Biochemist: A phenylalanine sits in a loop of our target, a gammaproteobacterial YhbY family RNA-binding protein, with arginines nearby. The target reads: MNLTEKHKKQLRKLGHSLKPVVIIAGQGLKETVIDATNEALDAHELIKIRLRAGDRDERKQILESLTEQTAATLVGQIGFTALLFRRNRKKPKIDFAKRS

The starting minibinder, our first parent, reads: SEEEARRRLLVYYEAFFDDFVELVVSAAESGYDISEEEANRLIEKFVDRFREVAKEKGFSEELTEKSIKQMRMEMQDAYLYVKDLQ

Computed backbone of the complex, before any changes:
Amino acid sequence: MNLTEKHKKQLRKLGHSLKPVVIIAGQGLKETVIDATNEALDAHELIKIRLRAGDRDERKQILESLTEQTAATLVGQIGFTALLFRRNRKKPKIDFAKRS
Amino acid sequence: SEEEARRRLLVYYEAFFDDFVELVVSAAESGYDISEEEANRLIEKFVDRFREVAKEKGFSEELTEKSIKQMRMEMQDAYLYVKDLQ
Repeated sequence: MNLTEKHKKQLRKLGHSLKPVVIIAGQGLKETVIDATNEALDAHELIKIRLRAGDRDERKQILESLTEQTAATLVGQIGFTALLFRRNRKKPKIDFAKRS
Repeated sequence: SEEEARRRLLVYYEAFFDDFVELVVSAAESGYDISEEEANRLIEKFVDRFREVAKEKGFSEELTEKSIKQMRMEMQDAYLYVKDLQ
């Protein structure tokens, strides 16, 4: 799904107060983490994850791999937390109404 | 080992980073507009304290200063991110 920058900003505002629902620790991406992420994205479309592994560069690599494997979009990141978005076409949750 | 030292220092790094984010988020929620100059001063205060703690815990200066380079970048990014949320 192609998100506009306006939609990404809306998602960042919406997701800023979310609590992390997936925590990545230790040695990076395991199958169980990918499965949990897919499950959370299906349930909520917009989720926050916590990265407790690696320095800045390592966290970037983990996020790139995670978004590739889940087909999610990275919409925002502050250091050890990231917001991911993936549309659930069967049961859409988030409505992108025009706002100003 | 060097890898173990990096992992141990990251625990302190994460704590300092989270404290910085909490401070910047609190200011924004209170309606206080932190200027870029103020943010840089705050970042250096956090960096100075982090350096002090790392020295107390026995981390090498080389590893500590490498982490500080990343810390400055990440704290600046966090400040701008929060400012953009309004």

How do they meet?

Structural biologist: Binder helix 1 lies against that residue, target Phe80, and neighbouring Ile78, while helix 3 reaches from target Arg56 to Arg12. Every structure here, and every rise, fall or tie in binding, is computed rather than measured.

Biochemist: Say we introduce Y81E and L85E in helix 3. Tyr81 rests on target Arg12, Gly76, Gln77 and Ile78, and Leu85 on Arg12, Lys13 and His16. Gain, loss or no real change?

Structural biologist: A large predicted loss, with no reliable docking. Glutamates might seem suited to this basic patch, but probably cannot replace the nonpolar surface of a ring and a leucine.

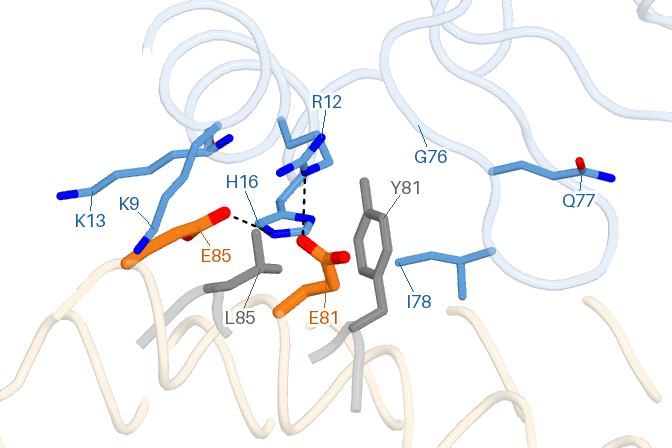
Y81E and L85E near target Arg12, Lys13, His16 and Ile78, with old side chains gray, new ones orange and target residues blue. The close-ups each come from a single predicted structure, whose polar contacts are dashed; the discussion ignores those that don't recur across predictions.

Biochemist: Take V25A, where helix 1 grazes target His16, with L85F on the Arg12, Lys13 and His16 patch. Stronger or weaker?

Structural biologist: Weaker, as modelled. Ala25 meets His16, and Phe85 keeps the patch, adding a backbone hydrogen bond to Lys13. But distant binder residues Arg6 and Gln70 each lose a polar link, so the binder may sit differently.

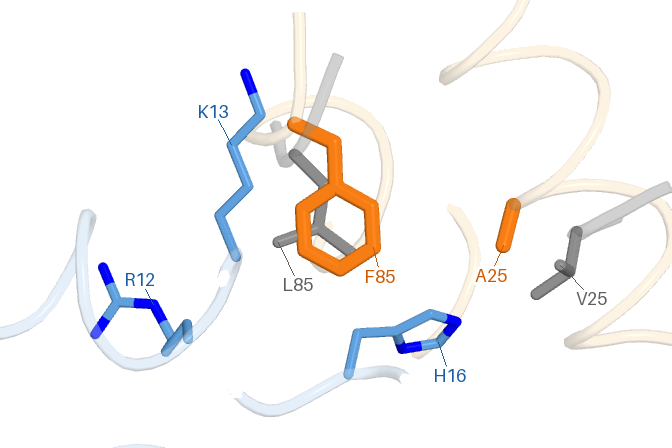
L85F and V25A beside target Arg12, Lys13 and His16.

Biochemist: Val21 lies on target Ile78; Glu74 leans on target Arg56 and pairs with Arg59. How does binding shift with V21D and E74V?

Structural biologist: Sharply downward in the prediction, leaving the binder's placement uncertain. Putting charge against an isoleucine and removing a salt bridge could both hurt.

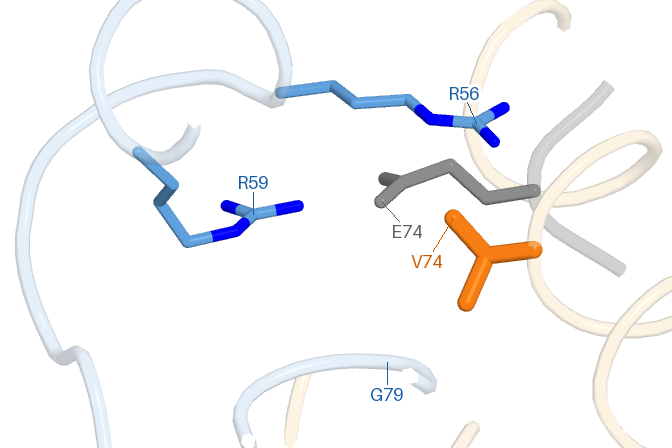
E74V with target Arg56, Arg59 and Gly79.

Biochemist: Arg6 forms salt bridges with target Asp55 and Glu58, and Met73 touches target Arg56. Which binds more tightly, the R6K, M73G mutant or the parent?

Structural biologist: The mutant, by prediction, so it becomes the parent. Lys6 keeps both bridges and presses on Asp55. Gly73 hardly reaches Arg56, but binder Gln70 now settles against it, perhaps using the freed room. Neither swap can be credited alone.

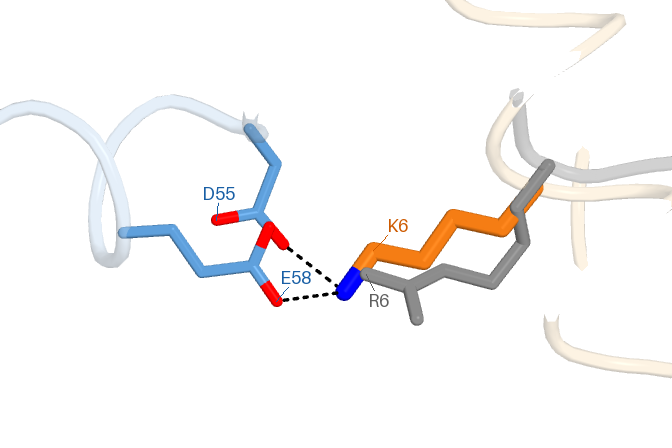
R6K beside target Asp55 and Glu58.

Biochemist: Leu10 covers target Gly54 and Asp55. Gln70 touches Asp55 and Arg56, hydrogen-bonding to the latter's backbone. With L10Y and Q70N, is binding tightened or loosened?

Structural biologist: Seemingly neither in the model, so the parent stays. Tyr10 covers the same loop, while the shorter Asn70 has no lasting contact. The glutamine's hydrogen bond may be dispensable.

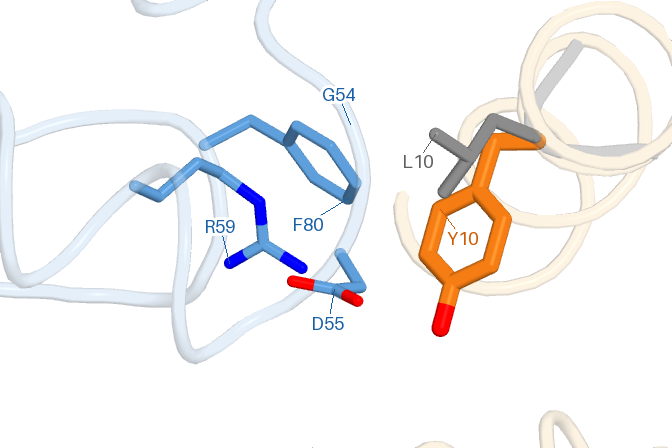
L10Y near target Gly54, Asp55, Arg59 and Phe80.

Biochemist: Do Q70M and Y81M favour binding or disfavour it? They replace that same glutamine and the tyrosine spanning target Arg12 and Ile78.

Structural biologist: They are predicted to disfavour it heavily, and no dependable complex emerges. Since position 70 tolerated a change, I suspect the lost ring, whose flat face methionine cannot copy.

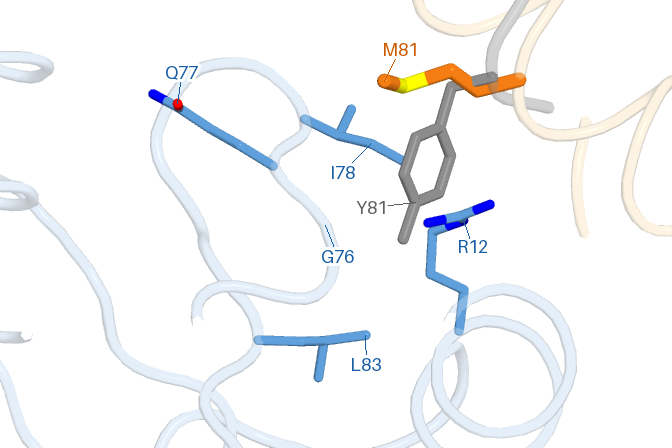
Y81M among target Arg12, Gly76, Gln77, Ile78 and Leu83.

Biochemist: Suppose we make L10T, at the target's Gly54 loop, and E74Q, at its Arg56 and Arg59. Gain, loss or little change?

Structural biologist: A large computed loss, without a trustworthy arrangement. Glutamine keeps glutamate's shape but lacks its charge, and threonine offers less surface than leucine. Either could be responsible.

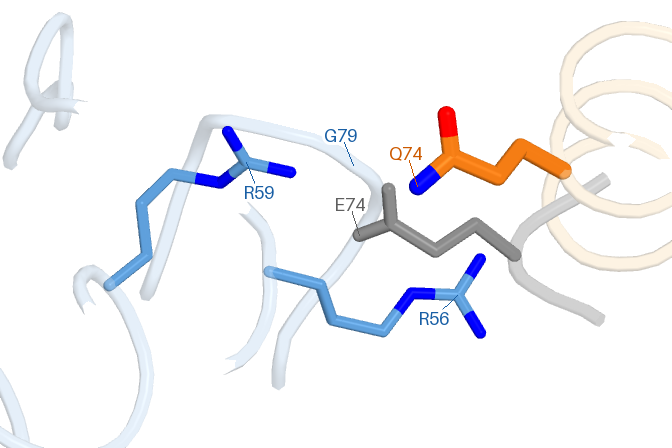
E74Q with target Arg56, Arg59 and Gly79.

Biochemist: Glu14 pairs with target Arg50 and Arg52 and touches Phe80. Combine E14M with Y81I, at the tyrosine over Arg12 and Ile78. Stronger or weaker?

Structural biologist: Much weaker, the prediction says. Met14 lies on Arg52 and Phe80 without the salt bridges. Ile81 holds only Ile78, giving up Arg12, Gly76 and Gln77, which again suggests that the ring's reach matters.

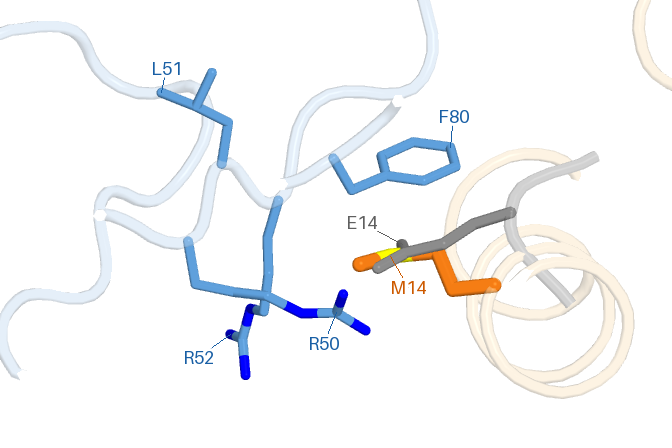
E14M near target Arg50, Leu51, Arg52 and Phe80.

Biochemist: Gln70 sits on target Asp55 and Arg56, and Val82 just brushes target Ile78. Does binding shift with Q70D and V82I?

Structural biologist: It shifts upward in the model, and both swaps are carried forward. Asp70 touches only Arg56, and Ile82 still just brushes Ile78. The contacts don't explain the gain, though an acid may suit the nearby arginines.

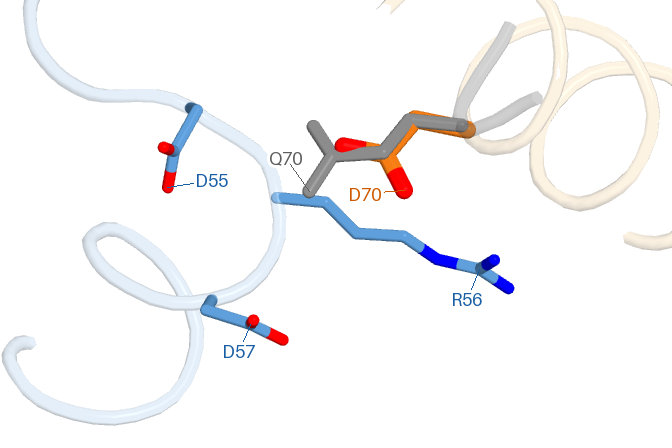
Q70D beside target Asp55, Arg56 and Asp57.

Biochemist: E14L and E74L replace the glutamates paired with target Arg50 and Arg52, and with Arg59. Which binds more tightly, mutant or parent?

Structural biologist: The parent, by a wide predicted margin. Leu14 touches Arg52 and Phe80, and Leu74 touches Arg59, Gly79 and Phe80. Binder Asp70 moves from Arg56 to pair with Arg59, and binder Val21 loses Ile78. Added nonpolar contact apparently cannot repay the lost charges.

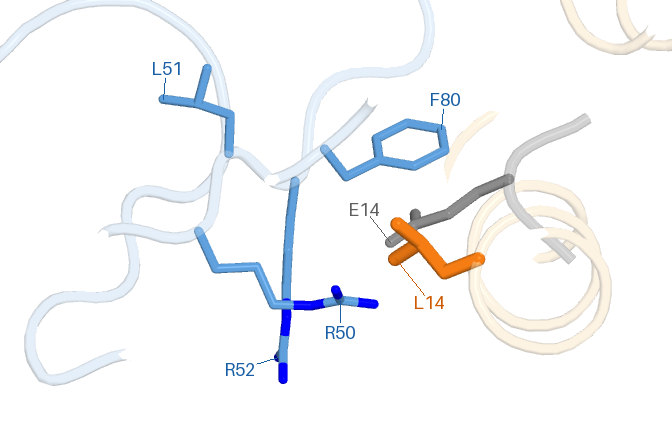
E14L near target Arg50, Arg52 and Phe80.

Biochemist: At those same arginine-facing glutamates, do E14M and E74D tighten or loosen binding?

Structural biologist: Neither, as computed, so we keep the parent. Met14 rests on target Arg52 and Phe80, while Asp74 bridges both Arg56 and Arg59. Position 14 can apparently do without its acid, which points to Y81I and E74L as the likelier culprits earlier.

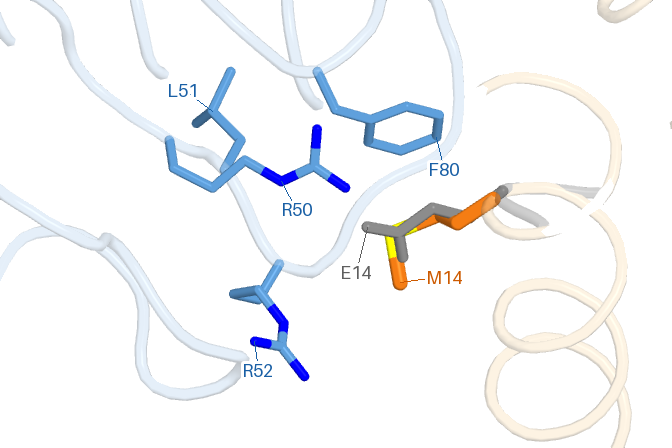
E14M with target Arg50, Leu51, Arg52 and Phe80.

Biochemist: Now pair E14M, at target Arg50, Arg52 and Phe80, with V25D, where valine skims target His16. Favourable or unfavourable?

Structural biologist: Favourable in the prediction, giving a new parent. Met14 lies along all three residues, and Asp25 hydrogen-bonds to His16. Binder Leu10 trades Asp55 for Ala53 and Phe80, and binder Ile82 closes onto Ile78. The new hydrogen bond and fuller packing around the phenylalanine may both contribute.

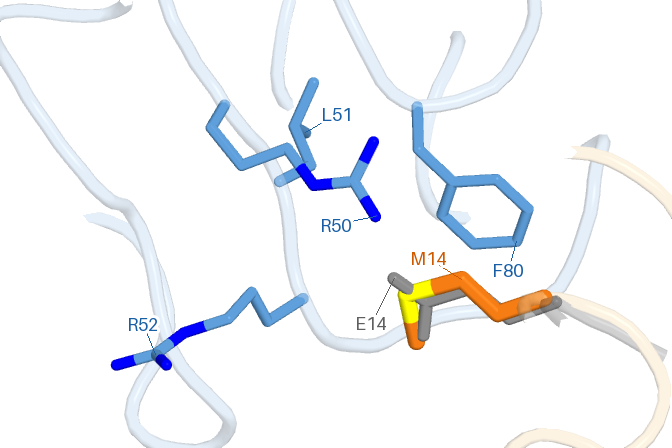
E14M against target Arg50, Arg52 and Phe80.

Biochemist: Say we make M14G, removing that methionine's contacts, and D70I, at the aspartate on target Arg56. Gain, loss or no change?

Structural biologist: A predicted loss. Gly14 scarcely reaches Phe80, and binder Leu10 slips from Ala53 and Phe80 back to Asp55. Ile70 still touches Arg56, but without charge. Thinner cover over Phe80 is a plausible cause, as is the missing acid.

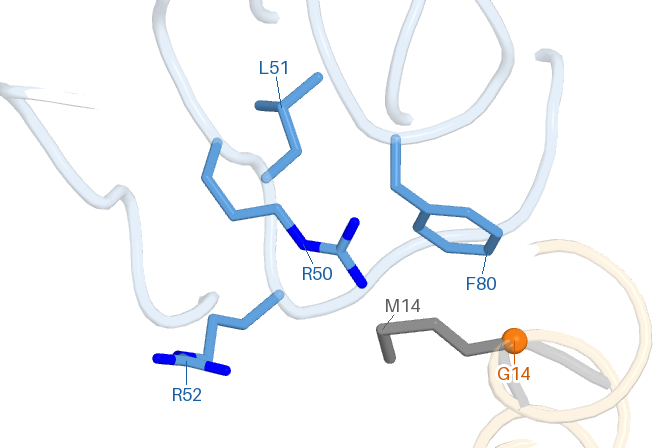
M14G near target Arg50, Arg52 and Phe80.

Biochemist: Consider M14W and L85W, where methionine meets target Phe80 and two arginines, and leucine meets Arg12, Lys13 and His16. Stronger or weaker?

Structural biologist: Far weaker by prediction, with no convincing fit. Tryptophan may be too bulky at either site; the mutant carrying Phe85 also fell behind.

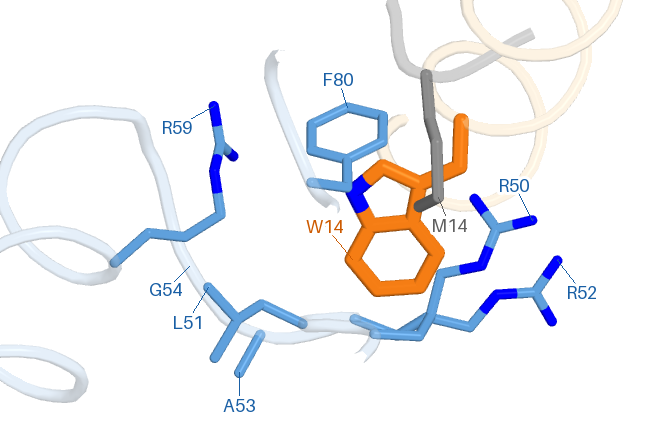
M14W among target Arg50, Arg52, Gly54, Arg59 and Phe80.

Biochemist: Binder Asp77 pairs with target Arg56, while Glu74 touches Arg56 and pairs with Arg59. Which way does binding shift with E74A and D77R?

Structural biologist: Steeply downward, as modelled. Ala74 makes no persistent contact, and Arg77 brings positive charge up to Arg56. Binder Asp70 also loses Arg56. Attraction has probably become repulsion.

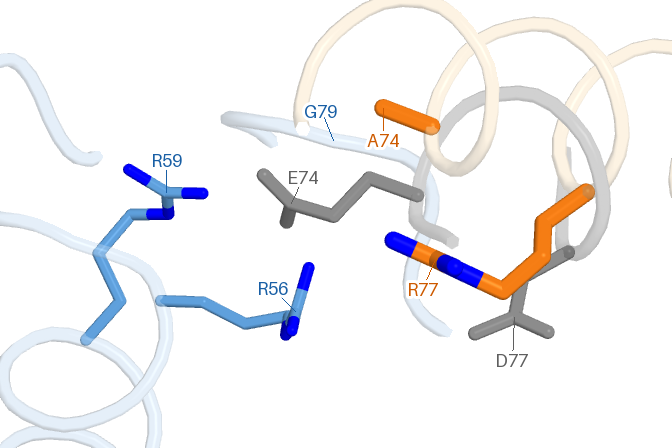
E74A and D77R facing target Arg56, Arg59 and Gly79.

Biochemist: Asp18 pairs with target Arg50, and Glu74 with Arg59. Which binds more tightly, the D18Y, E74W mutant or the parent?

Structural biologist: The parent is expected to, by far; the mutant cannot be placed with confidence. Rings can stack on arginines, but here they presumably crowd the interface while removing two salt bridges.

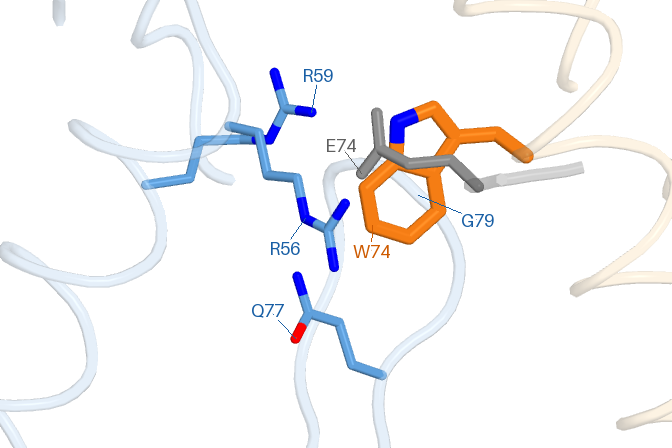
E74W near target Arg56, Arg59, Gln77 and Gly79.

Biochemist: So which design is best overall?

Structural biologist: The one carrying R6K, E14M, V25D, Q70D, M73G and V82I. It is confidently modelled and predicted to bind far better than the start: SEEEAKRRLLVYYMAFFDDFVELVDSAAESGYDISEEEANRLIEKFVDRFREVAKEKGFSEELTEKSIKDMRGEMQDAYLYIKDLQ

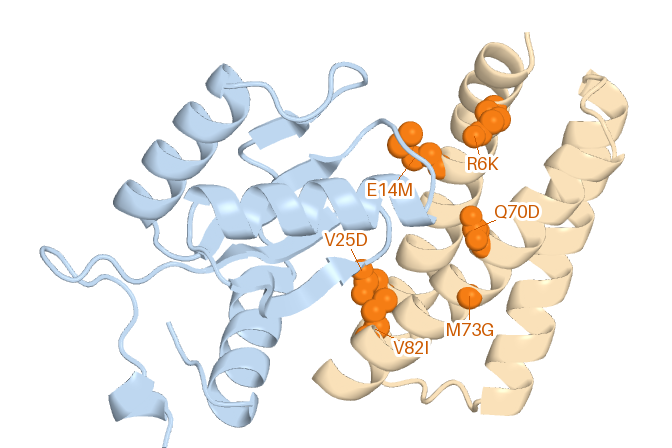
The final complex, with the target pale blue, the binder pale orange and side chains that differ from the start as orange spheres.

Biochemist: What does this target want from a binder?

Structural biologist: The predictions favour a nonpolar centre ringed by acids. Binder Leu10, Tyr13, Met14 and Phe17 surround target Phe80, while Phe17, Val21, Tyr81 and Ile82 cover target Ile78. Tyr13 and Phe17 were never varied, so their value is inferred from contacts alone. Binder Tyr81 and Leu85 also lie along target Arg12.

Around that centre, the models favour binder Glu74 or Asp74 facing target Arg59, Asp70 and Asp77 by Arg56, Asp18 by Arg50, Asp84 by Lys9 and Asp25 by His16.

Because swaps came in pairs, the warnings are inferences too. Every mutant that lost the acid at binder position 74 or the tyrosine at 81 is predicted to bind far worse, so keep both. Avoid positive charge at 77, an acid at 21, and either glycine or tryptophan at 14, and keep a medium-sized nonpolar side chain at 85.